The surface that this nanobody covers on the essential recombination function protein is built from helices, with strand and loop residues alongside, and it mixes charged side chains with nonpolar ones. Nothing here is measured in an experiment: all structures and binding effects are computed predictions.

Target sequence: MSNYKFKTTNIRGKQYVEVNERIKFFRQEEQYKNWGIHTEFPMLNEVECLCRASIVDSDGHTVAVGHAHEVRTASNINKTSYVENCETSAVGRALAMLGIGIDTSIASANEVETAIAQSEQPRDTKPSSPAKKAGNVKEEVSIMDKAVDYLKKSSDRSKAYDLVISKYGSELSEKQKAGLKKFVK

Starting nanobody: QVQLVESGGGLVQAGDSLTLSCAASGRTGSINSMGWFRQHPGKEREFVASIRRTPSLTYYADSVKGRFTISRDDVKNMVYLQMNSLKPEDTAVYYCAASWLLGGRLEDSDDNYWGQGTQVTVSS

Numbering runs sequentially along each chain rather than by an antibody scheme. Each design makes substitutions in the nanobody's binding loops (CDR1, CDR2 and CDR3) and is compared with the incumbent, the best design so far, which is initially the starting nanobody.

Problem: What is the expected effect on binding of S30L in CDR1 together with D111N in CDR3?

Solution: They are expected to diminish it. Binder S30 only grazes target R27, while binder D111 forms a salt bridge with target K24. The variant cannot be placed reliably. Neutralizing the aspartate may be costly, but the leucine could also be responsible.

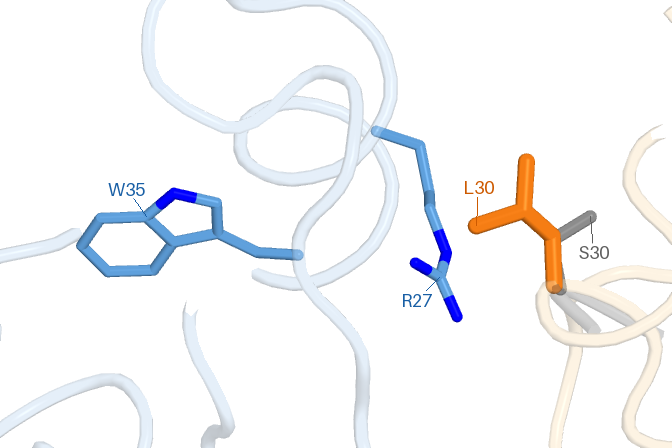
S30L near target R27 and W35, with the old side chain gray, the new one orange and target residues blue. Dashes in these pictures mark polar contacts in a single prediction; only those that persist from model to model count as bonds in the text.

Problem: Is L102N, in CDR3, predicted to strengthen or weaken binding?

Solution: It is predicted to weaken it. Binder L102 rests against target I23, E87 and V91, and its backbone hydrogen-bonds to target N20. With asparagine, no dependable pose emerges, probably because a polar amide suits this largely greasy spot poorly.

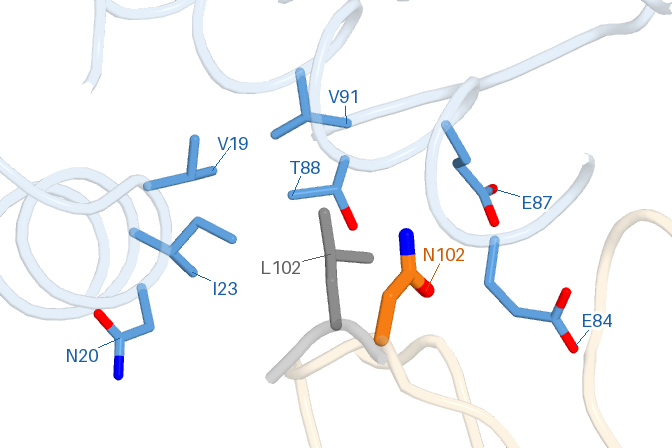
L102N among target N20, I23, E87 and V91.

Problem: Does L101V, in CDR3, strengthen or weaken the modelled complex?

Solution: It weakens it. Binder L101 lies against target N20 and K24, and the variant's placement is uncertain. The shorter valine may not reach as well.

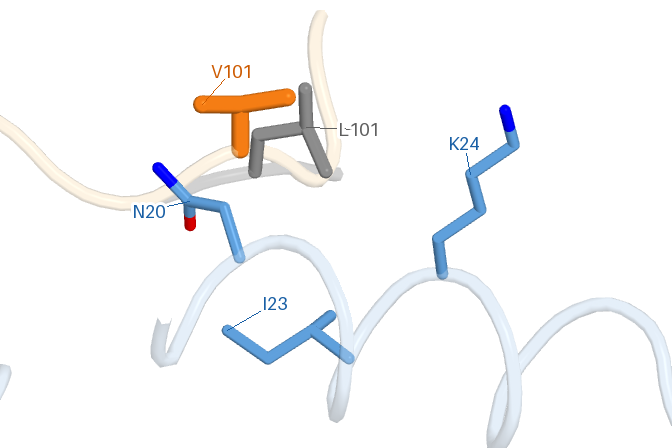
L101V beside target N20, I23 and K24.

Problem: Good or bad for predicted binding: S30V in CDR1?

Solution: Very good, and this design becomes the incumbent. Valine settles against target R27, which serine only brushes, and binder L101 gains contact with target I23. Closer packing may help, but these small changes hardly explain so large a gain, especially as binder R27 now approaches the like-charged target R27.

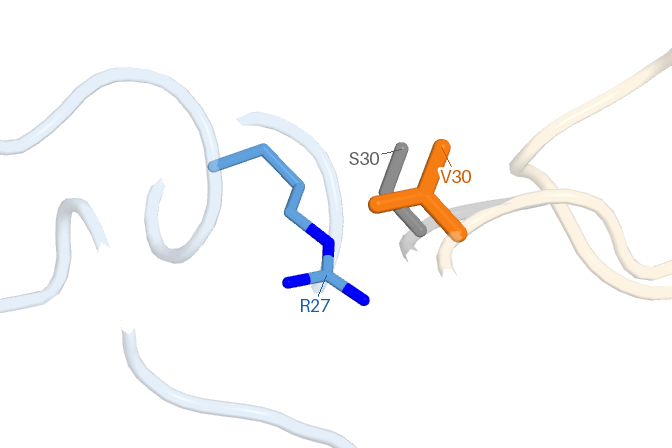
S30V next to target R27.

Problem: How is L101Y, in CDR3, expected to affect binding?

Solution: It is expected to diminish it greatly. The incumbent's L101 contacts target N20, I23 and K24, whereas the tyrosine variant has no trustworthy pose. The larger ring may be hard to accommodate with the loops as they stand in this incumbent.

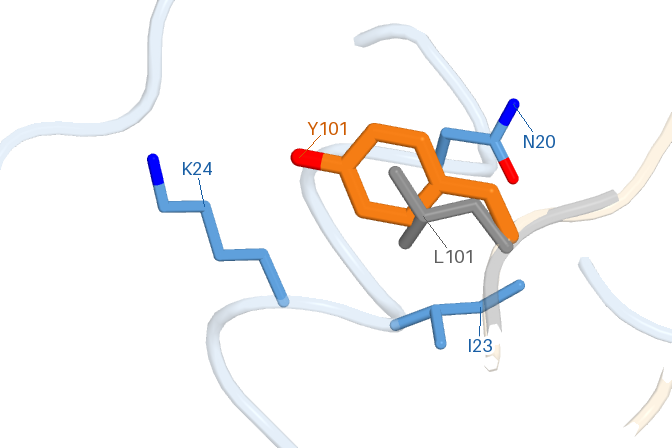
L101Y beside target N20, I23 and K24.

Problem: Is the CDR1 variant G29W predicted to bind more strongly or more weakly?

Solution: More strongly, so W29 joins V30 in the incumbent. Glycine makes no lasting contact, while tryptophan lightly touches target R27, K33, N34 and W35. Binder W100 also trades target I23 for Q28. The broad ring may help by extending the interface toward the target's loop.

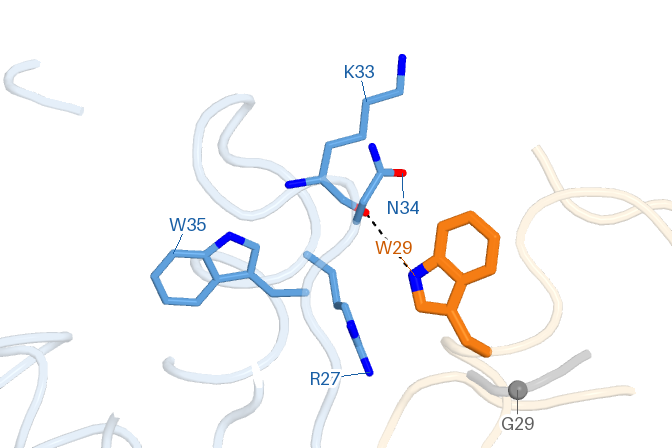
G29W near target R27, K33, N34 and W35.

Problem: Do R52P and L57R, both in CDR2, strengthen or weaken the predicted complex?

Solution: They weaken it greatly. Proline gives up binder R52's packing with target E84 and its salt bridge to E87. Binder R57 exchanges leucine's contact with target V83 for a salt bridge to E84 and a hydrogen bond to the T80 backbone. Binder P55 also loses target F41 and V83. The new bonds apparently cannot offset the disturbed loop, though neither substitution is isolated.

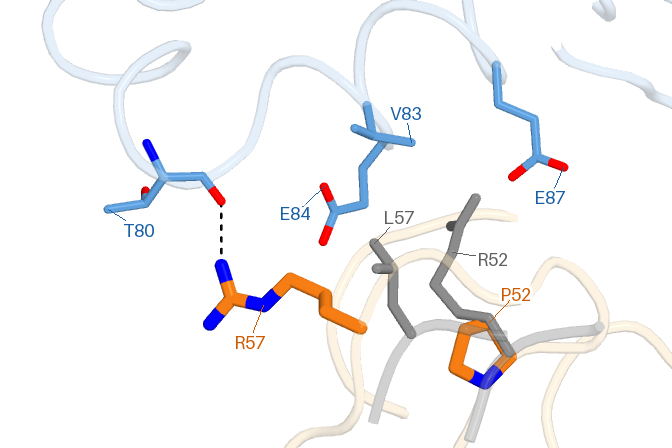
R52P and L57R with target T80, V83, E84 and E87.

Problem: Are T54V in CDR2 and L101S in CDR3 good or bad for predicted binding?

Solution: Bad. Binder position 54 keeps its contact with target F41, but S101 just skims target N20, where leucine meets N20, I23 and K24. That lost packing is a plausible cause, although the valine may contribute.

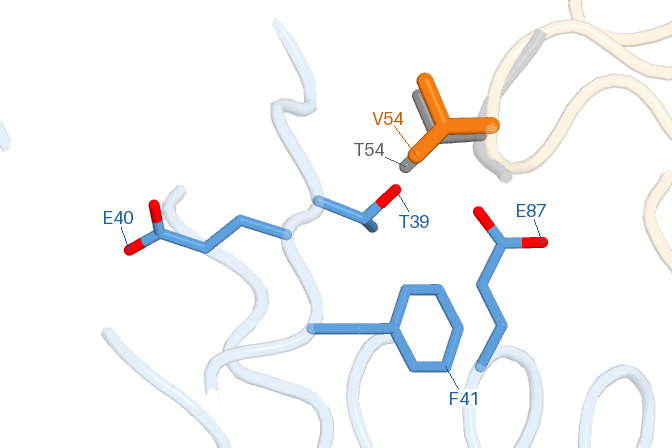
T54V near target T39, F41 and E87.

Problem: What should we expect for binding from R27D in CDR1 with P55L in CDR2?

Solution: The pair is expected to diminish it. Aspartate removes the like-charge pairing with target R27, but also loses binder R27's hydrogen bond to the target K33 backbone and finds no stable partner. Binder L55 keeps proline's contacts with target F41 and L44 but drops V83. Arginine's reach may matter more than its repulsion, though the effects cannot be separated.

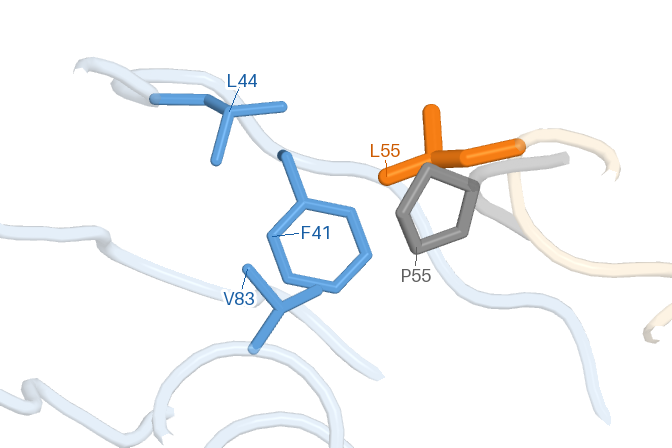
P55L beside target F41, L44 and V83.

Problem: Is P55L in CDR2 with L101Y in CDR3 predicted to strengthen or weaken binding?

Solution: It is predicted to strengthen it, and both substitutions enter the incumbent. Binder L55 keeps target F41 and L44 while releasing V83, and binder Y101 keeps target N20 and K24 while releasing I23. Binder T54 gains packing and a hydrogen bond with target E87, as binder R52 loses its salt bridge there.

Both substitutions appear in earlier losing designs. Tyrosine now has W29 and L55 for company, so its value seems to depend on context, and neither substitution earns the credit alone.

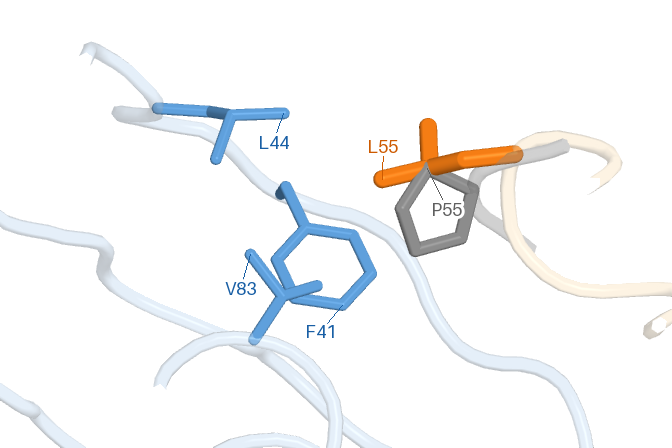
P55L with target F41, L44 and V83.

Problem: Does T54H, in CDR2, strengthen or weaken the computed complex?

Solution: It weakens it. Histidine hydrogen-bonds to target T39 and E87, and binder R52 regains its salt bridge, but threonine's packing against target F41 and E87 disappears. A compact fit seems to matter more here than extra polar bonds.

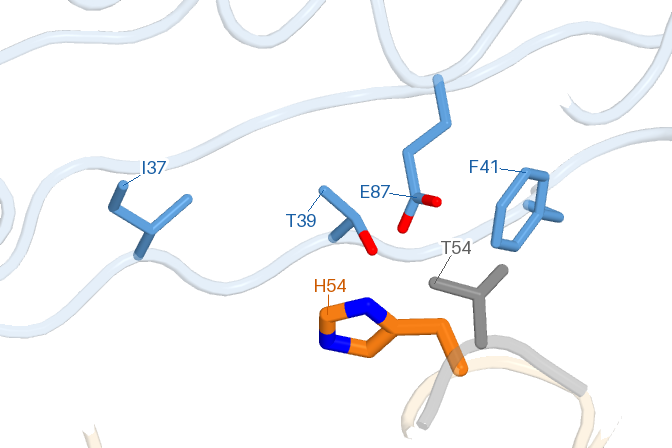
T54H among target I37, T39, F41 and E87.

Problem: Good or bad for modelled binding: L102F in CDR3?

Solution: Neither, so the incumbent stays. Phenylalanine retains leucine's contacts with target I23, E87 and V91 and adds I37, but the backbone hydrogen bond to target N20 is lost. The gain and loss may roughly cancel.

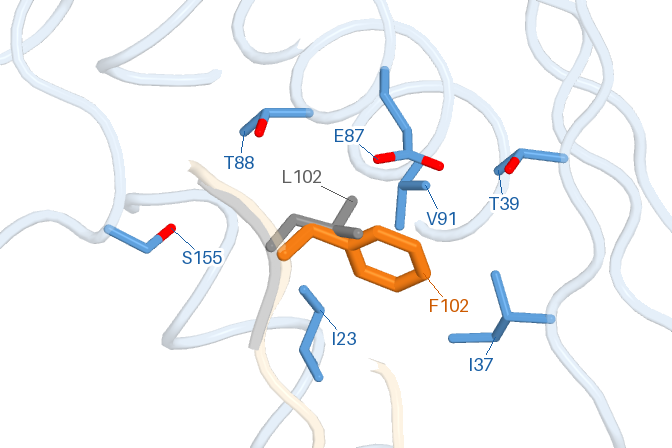
L102F among target I23, I37, E87 and V91, with the old binder laid onto the new pose.

Problem: What effect on binding is expected from L57I with Y59T, both in CDR2?

Solution: They are expected to diminish it sharply. In the incumbent, binder L57 leans on target E84 and binder Y59 hydrogen-bonds to it. Neither replacement holds a contact, and the nanobody shifts. Losing both holds on E84 may unseat the loop, but the share of each is unknown.

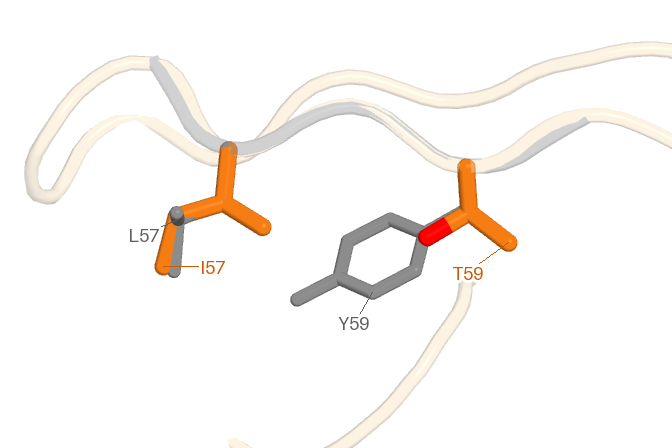
L57I and Y59T, with the old binder laid onto the new pose and no target residue close enough to draw.

Problem: Is L102R, in CDR3, predicted to tighten or loosen binding?

Solution: It is predicted to loosen it greatly. Arginine keeps none of leucine's contacts with target N20, I23, E87 and V91, and the binder moves. Despite the nearby acidic E87, burying a charge beside I23 and V91 is probably too costly.

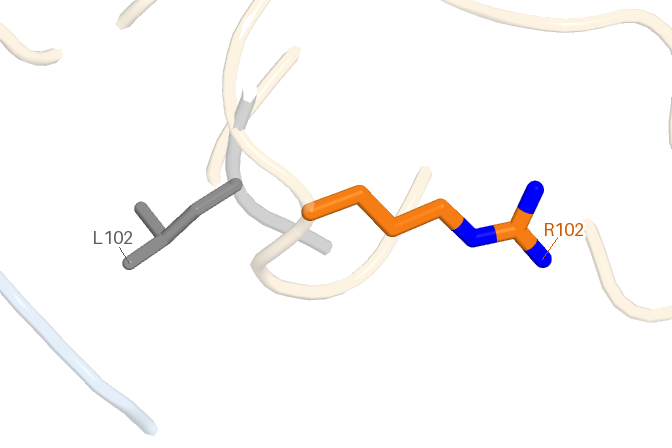
L102R, with the old binder laid onto the new pose and no target residue near enough to show.

Problem: Does W100E, in CDR3, strengthen or weaken the modelled complex?

Solution: It weakens it severely. Binder W100 spreads across target I23, K24, R27 and Q28, and the glutamate variant finds no reliable placement. Although K24 and R27 are positive, their long nonpolar stems seem to favor a ring over an opposite charge.

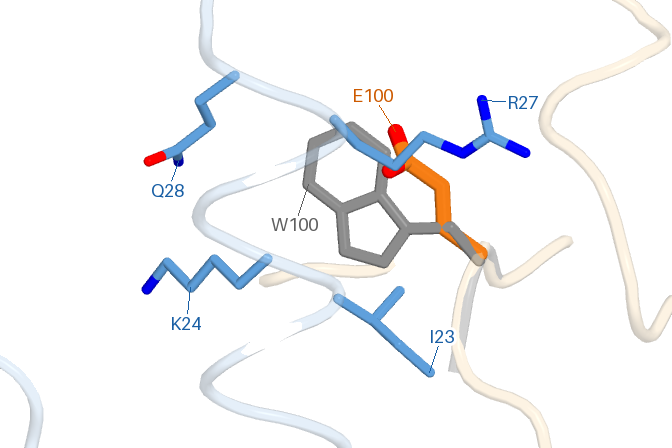
W100E near target I23, K24, R27 and Q28, with the variant laid onto the earlier design's pose.

Problem: Are V30S in CDR1 and W100Y in CDR3 good or bad for predicted binding?

Solution: Neither, and the incumbent remains. Binder S30 now lies against target R27 as valine does, and binder Y100 keeps target I23, K24 and R27, losing Q28. A smaller ring appears adequate, and valine may matter less in this setting, though opposing effects could be hidden.

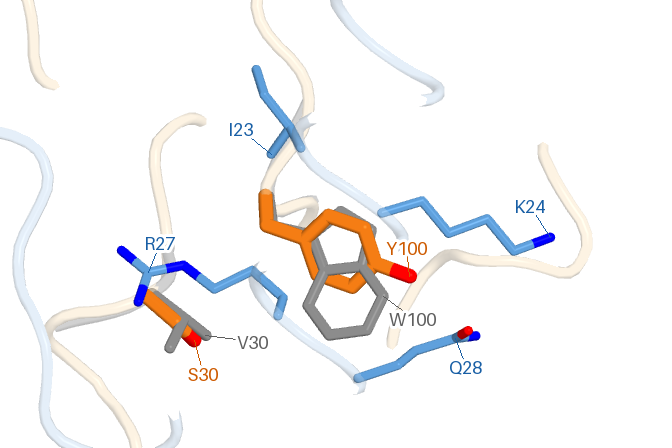
W100Y and V30S with target I23, K24, R27 and Q28.

The best design overall carries G29W, S30V, P55L and L101Y. It is predicted to bind far better than the starting nanobody, with a confidently modelled interface.

Final nanobody: QVQLVESGGGLVQAGDSLTLSCAASGRTWVINSMGWFRQHPGKEREFVASIRRTLSLTYYADSVKGRFTISRDDVKNMVYLQMNSLKPEDTAVYYCAASWYLGGRLEDSDDNYWGQGTQVTVSS

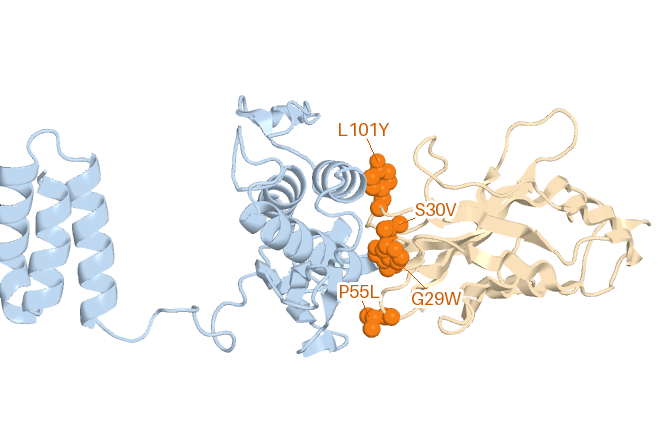
The final complex, with the target pale blue, the binder pale orange and side chains that differ from the start as orange spheres.

The predictions favor a binder whose CDR3 covers the target's helical face with large, uncharged side chains. Binder position 100 suits an aromatic ring across target I23, K24 and R27, and position 102 suits leucine or phenylalanine against target I23 and V91. Position 101 takes leucine against target N20 and K24, or tyrosine in the setting of W29 and L55. Binder D111 keeps its salt bridge to target K24, although its worth is not tested alone.

In CDR1, the models favor W29 at the target's K33 and N34 loop and V30 against target R27, with binder R27 retained. In CDR2, they favor compact T54 between target F41 and E87, L55 against target F41 and L44, and the retained L57 and Y59 at target E84.

The predictions argue against glutamate at binder position 100, a short side chain at 101, asparagine or arginine at 102, and histidine at 54. On this surface, giving up close packing for a charge or an extra hydrogen bond is generally predicted to be a poor trade.